# Shaping a nanobody against a Poribacteria DUF448 protein

The target is a DUF448 domain-containing protein from a Poribacteria bacterium, possibly a single domain of it: MAAMPIRTCIGCRGKFPKKDLLRFVRDAAGSLQTDPTGKLPGRGAYVCQSQACINVTFKSQKINNHLRSNLSRQVIDSFKQELLSLVSHGNVKGV

The starting binder is a 113-residue nanobody (VHH): EVQLVESGGGVVQPGGSLRLSCVASRIILELKQVAWYRQTPGNQRDWLATILTSGSAYYADSVKGRFTVSRDNAKNTVYLQMNSLRPEDTALYYCRDMRDDYWGQGTLVTVSS

Modelled complex:
């Protein structure tokens, strides 16, 4: 039973091995950052490495409910674009 | 213009089976990570299944054991095999290219005696 940990994608609500998902966390400055190692402290969420799931996750401010945060639309949209850039360029390694 | 095209919907009796297909309308769109959703009137689209680029497949609890997603890379096609259909499976079924965020137009499945 050395199973890979399973996490739920916040975008599609599907269940996937952790290695197939991107983790992101609310940082101490009240913004968002990626967590490629999974070791950053704080409340986080997982999303598929796909434009569809990233778009859904950050389309509205519902992400604030999941993270128990009060992020502005500007912060959310900026982070969304950061993630879209990462998956479109194939730069996300080890995740 | 890139589109996904679902097909294989129709009317079937309870307990019956259907096989849905999802294909890209343009050869330059190579289907990699594809998900299936369904929608009933007045409700949000519900996730059903995803097949990853690796070929691994994952399912919502409501369809696990009855639905199977698969792919044929030579035909650039993803399938949803639906078995043991129930009236509550009646819905408009969509495929979605999860990498580039394209949807199909949907194919109607009606399960009715």

In the starting model, the nanobody's CDR2 loop covers target F16 and P17, on a strand, and the nearby helical D20. Framework residue W47 lies against target C12 and G14, while CDR3 meets target S50, Q51 and A52, largely through backbone hydrogen bonds. Numbering runs sequentially along each chain and follows no antibody scheme.

All structures and binding effects here, however plausible, are computed rather than measured.

## CDR2 and the strand around target F16

Binder Y58 rests against target F16 and P17. What happens when Y58K replaces its ring with a flexible, positively charged chain?

Result: Predicted affinity falls, and Y58 stays. The variant cannot be placed reliably on the target. Lysine probably makes a poor substitute for a flat ring lying against two nonpolar rings.

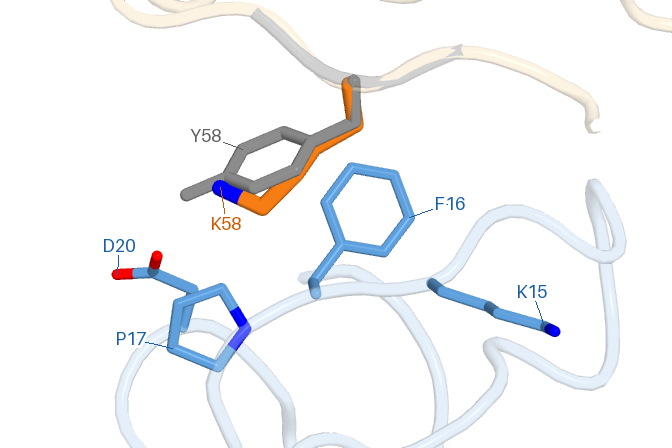
Y58K laid onto the earlier pose, with the old side chain gray, the new one orange, and target K15, F16, P17 and D20 blue. Dashes in these pictures mark polar contacts in a single prediction; the text goes by what most predictions agree on, which may be fewer bonds.

How does Y58Q fare, offering the same target pair, F16 and P17, an uncharged amide?

Result: It underperforms the starting design in silico and is dropped. The binding position is again uncertain, which suggests that lysine's charge was not the whole problem.

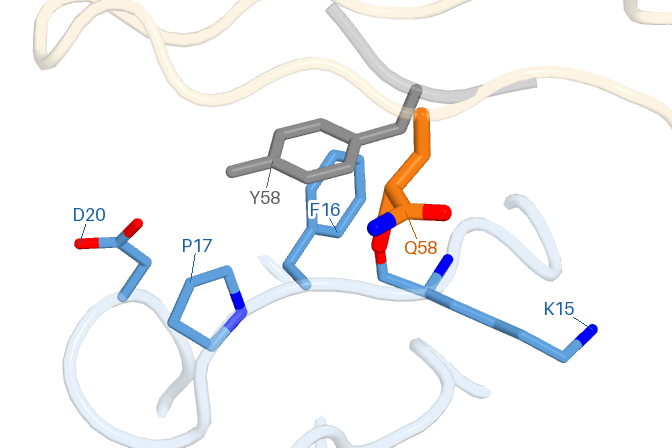
Y58Q beside target K15, F16, P17 and D20.

## CDR3 and target A52

Binder R96 leans on target A52. What does reversing its charge with R96E do?

Result: Computed binding goes down, so arginine remains. No dependable pose emerges. The shorter glutamate may lose the packing that arginine's long stem supplies, though a contact with alanine says little about the role of charge.

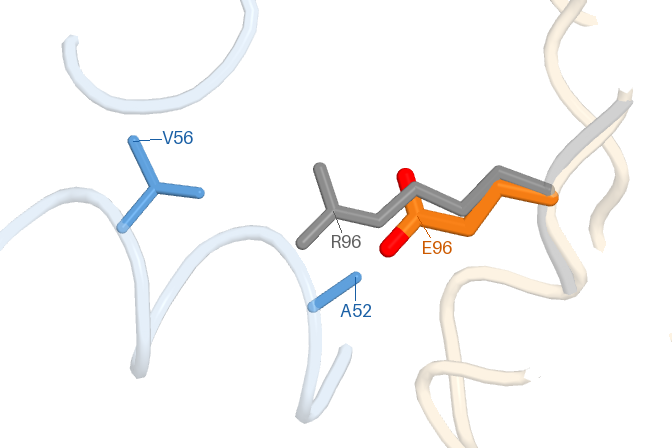
R96E laid onto the earlier pose, near target A52 and V56.

## CDR2 position 52

Binder L52 touches target F16 and D20. What follows when L52F makes this side chain aromatic?

Result: Predicted affinity rises, and L52F is carried forward. The new ring sits against target F16, without the D20 contact, and binder W47 now reaches F16 too. A cluster of aromatic side chains plausibly buries the target's ring more fully.

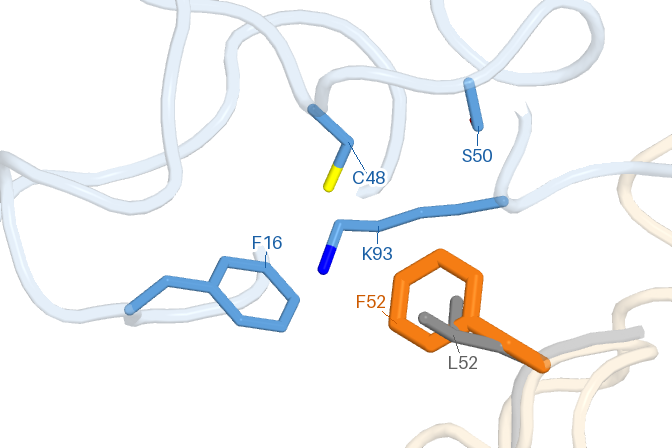
L52F with target F16, C48, S50 and K93, the old binder laid onto the new pose.

## CDR3 beside target V56 and K59

In the best design so far, binder D101 contacts target V56 and forms a salt bridge with target K59. How does the hydrophobic replacement D101L compare?

Result: The variant is inferior by the score and is set aside. Leucine keeps no lasting contact with the target, so it appears to give up the charge pair without gaining any packing on V56.

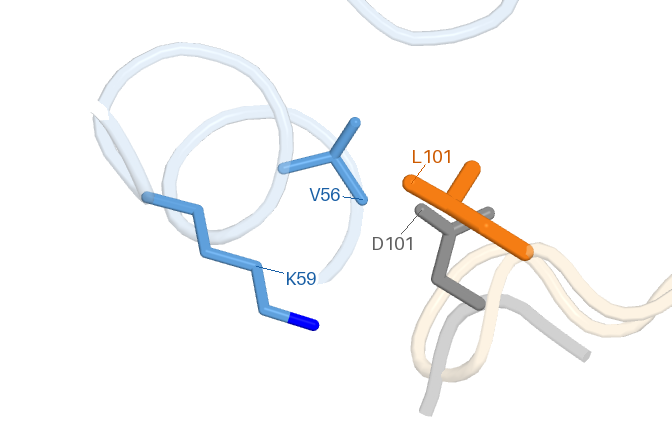
D101L next to target V56 and K59.

## The CDR2 face over target F16

Binder Y58 at this stage contacts target F16. What is the effect of Y58I, which puts a branched hydrocarbon there?

Result: Computed binding goes down sharply, and tyrosine is kept. With no trustworthy pose to inspect, the likely lesson is that hydrophobicity alone cannot replace the ring's shape and reach.

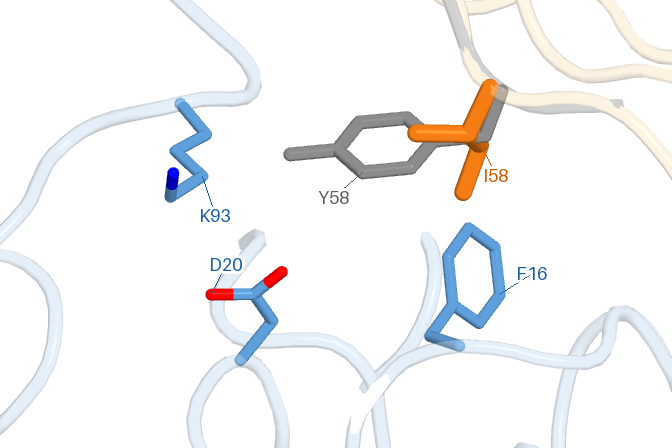
Y58I laid onto the earlier pose, with target F16, D20 and K93.

Binder T50 only grazes target F16. What comes of T50V, which swaps its hydroxyl for a methyl group?

Result: Predicted affinity falls steeply, and the mutation is discarded. The model finds no clear docking position. Because the two side chains are so close in size, the hydroxyl may matter, but the contacts do not show how.

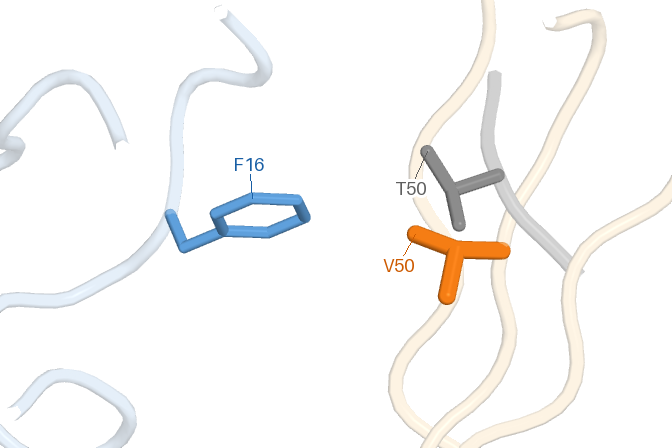
T50V beside target F16.

Leucine branches farther from the backbone than isoleucine does. How does Y58L do in place of the tyrosine that meets target F16?

Result: It underperforms in silico and is not retained. The nanobody adopts a different pose, with L58 against target K15. This again suggests that an aliphatic side chain cannot do the ring's job on F16.

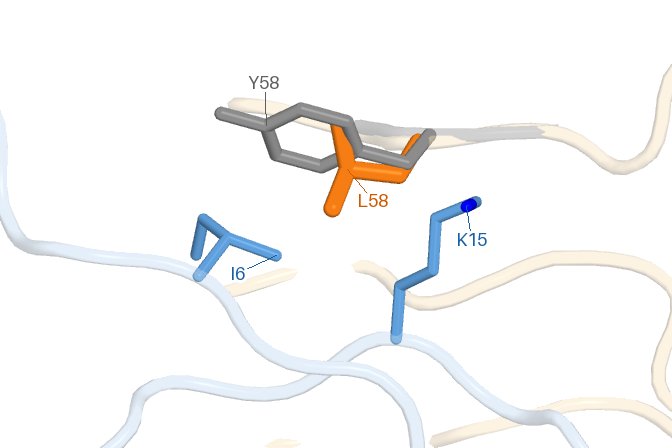
Y58L with target I6 and K15, the old binder laid onto the new pose.

## CDR2, the target's C-terminal tail and the F16 patch

Binder T53 lies against target V95, while binder S56 has no stable partner on the target. What happens when T53P and S56N arrive together?

Result: The pair is superior by the score, and both mutations are carried forward. The pose shifts: P53 keeps the V95 contact, N56 brushes target G94, and binder F52 gains contacts with target C48 and V95. Proline may stiffen the loop in a useful shape, but this round cannot divide the credit between the mutations.

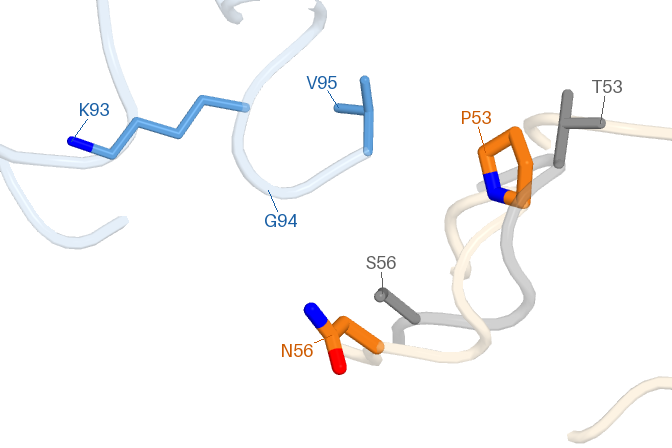
T53P and S56N near target K93, G94 and V95.

Binder T50 now sits against target F16. What does the larger, nonpolar side chain of T50L bring?

Result: A large fall in predicted affinity leaves T50 in place. The complex is too uncertain to interpret. Taken with valine, leucine suggests that this position prefers a small, polar side chain despite its aromatic neighbor.

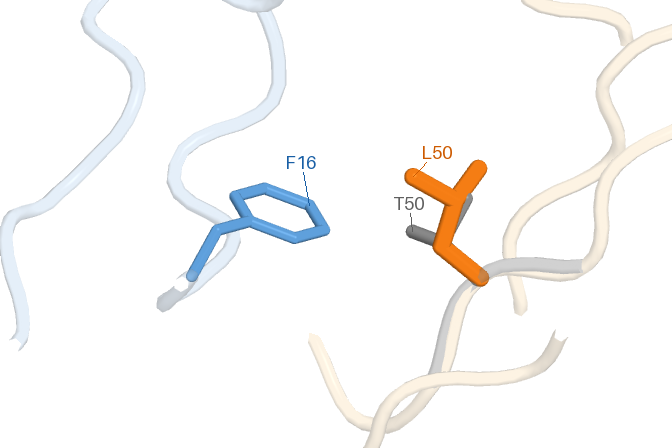
T50L laid onto the earlier pose, beside target F16.

Binder P53 presses on target V95. How does the design respond to an aromatic ring there, P53F?

Result: Computed binding goes far down, and proline stays. F53 holds no consistent target contact. Binder F52 also loses target C48, and the salt bridge from binder D101 to target K59 disappears. A change in loop shape could explain effects this far from the mutation.

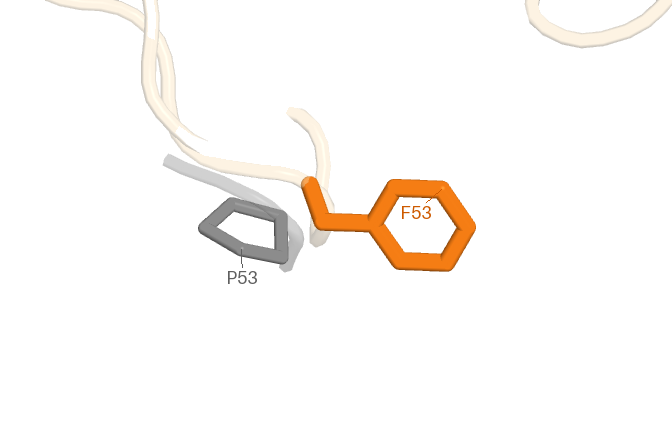
P53F, the old binder laid onto the new pose, with no target residue close enough to be drawn.

Binder P53 and S54 both contact target V95. What do P53M and S54D, a flexible chain and a negative charge, do together?

Result: The variant is inferior by the score, and neither mutation is kept. M53 only skims target G94, D54 finds no steady partner, and binder F52 loses V95. A new hydrogen bond from the backbone of binder R45 to target R13 does not make up the difference. Looser packing on the tail is a likely cause, though either mutation could be responsible.

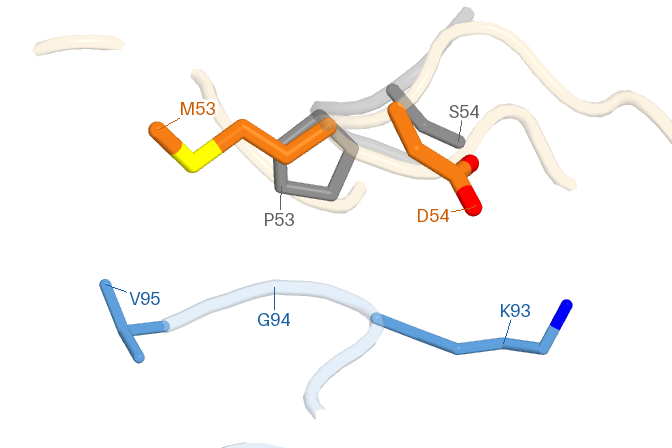
P53M and S54D near target K93, G94 and V95.

Binder Y58 now covers target F16 and P17 and hydrogen-bonds to target D20. What happens when Y58G removes the side chain?

Result: The design underperforms by a wide margin in silico, so tyrosine remains. No convincing pose is found, presumably because glycine supplies neither the packing surface nor the hydroxyl, and may loosen the backbone too.

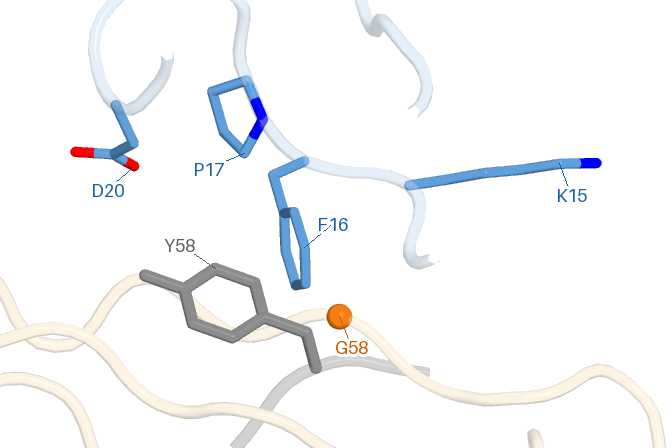
Y58G with target K15, F16, P17 and D20.

## CDR3 and CDR1 around target A52

Binder R99 makes only glancing contact with target A52. What does the charge reversal R99E do?

Result: Computed binding goes up, and R99E joins the best design so far. E99 touches A52 just as lightly, but binder Q33 now settles against that alanine. The target is rich in lysine and arginine, so a less positive binder may suit it, although no new salt bridge appears.

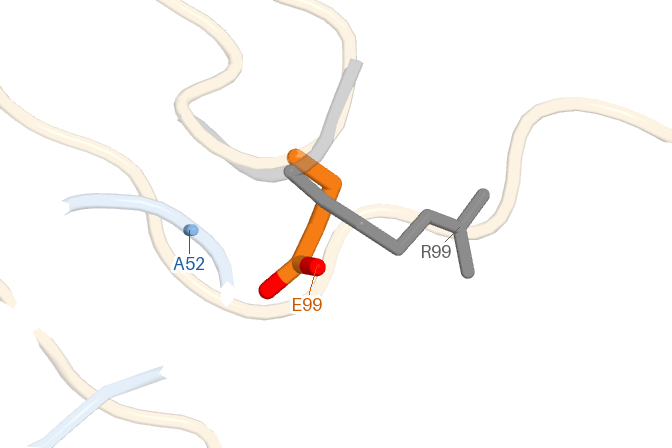
R99E beside target A52.

Binder Q33, in CDR1, hydrogen-bonds to target S50 as well as touching A52. What follows when Q33A trims it to a methyl group?

Result: Predicted affinity falls a long way, and glutamine is retained. The variant has no well-defined placement. Alanine lacks both the reach and the amide, which probably costs the nanobody an anchor on this side of the site.

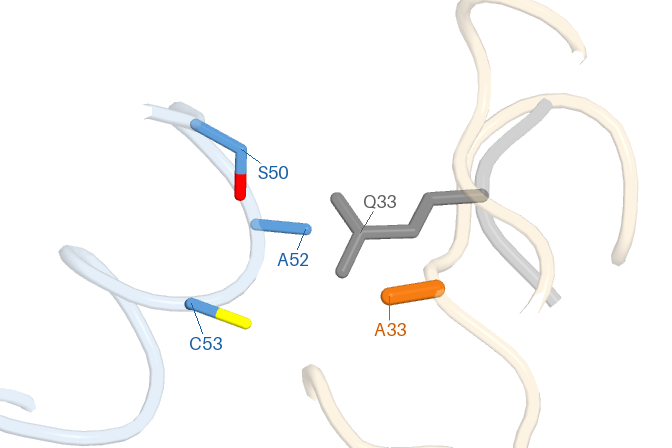
Q33A with target S50, A52 and C53.

## CDR2 between target F16 and V95

Binder F52 spans target F16 and V95. With its neighbors changed since the start, how does the reversion F52L fare?

Result: It is far inferior by the score, and phenylalanine stays. The pose shifts, L52 has no persistent target contact, and binder N56 loses target G94. Together with the earlier L52F round, this suggests that the larger, flat ring fills the space better.

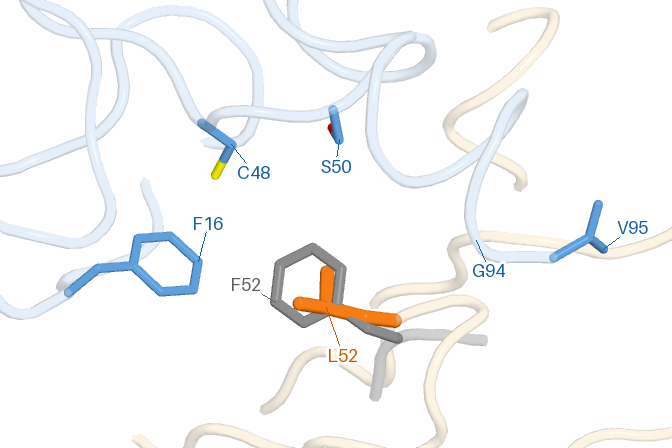
F52L among target F16, C48, S50, G94 and V95.

Binder F52 contacts target F16 and V95, while binder Y58 contacts target F16 and P17 and hydrogen-bonds to D20. What is the joint effect of F52V and Y58F?

Result: Computed binding goes down heavily, and both mutations are dropped. V52 makes no stable contact, and F58 keeps only F16. Binder Q33 loses target A52, and binder N56 loses target G94. Losing the ring at 52 could account for much of this, so the value of the Y58 hydroxyl alone remains unknown.

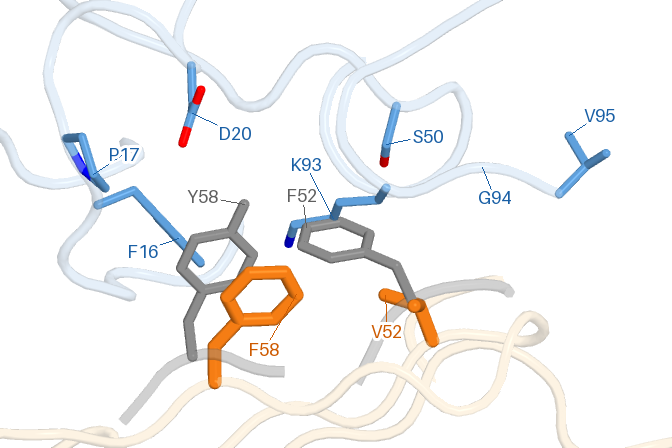
F52V and Y58F with target F16, P17, D20, S50, K93, G94 and V95.

## The whole interface

The best design overall carries L52F, T53P, S56N and R99E. It far outperforms the starting nanobody in silico, and its interface is modelled with confidence.

Its sequence is: EVQLVESGGGVVQPGGSLRLSCVASRIILELKQVAWYRQTPGNQRDWLATIFPSGNAYYADSVKGRFTVSRDNAKNTVYLQMNSLRPEDTALYYCRDMEDDYWGQGTLVTVSS

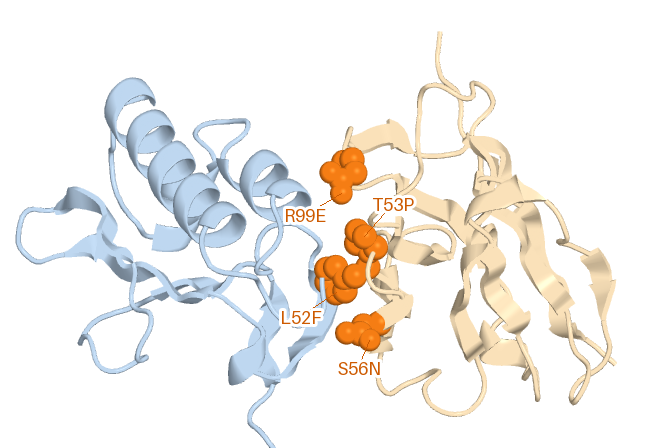
The final complex, with the target pale blue, the binder pale orange, and the side chains that differ from the start as orange spheres.

The predictions favor a binder that surrounds target F16 with aromatic side chains. Binder W47 lies along target R13 through F16, F52 bridges F16 and V95, and Y58 covers F16 and P17 while hydrogen-bonding to D20. Nearby, binder Y37 hydrogen-bonds to the backbone of target C12, and binder M98 rests on the same cysteine, though these two and W47 are untested by mutation. At the target's tail, the favored pairing is binder P53 against V95 with N56 against G94.

On the helical side, the predictions favor polar side chains with specific partners: the amide of binder Q33 for target S50, and the carboxylate of binder D101 for target K59. Charge preference depends on position, since glutamate is favored over arginine at binder position 99 but disfavored at 96.

In the binder, the predictions argue against aliphatic side chains at 52, nonaromatic ones at 58, hydrophobic replacements for T50 or D101, a bulky ring in place of P53, and shortening Q33 to alanine.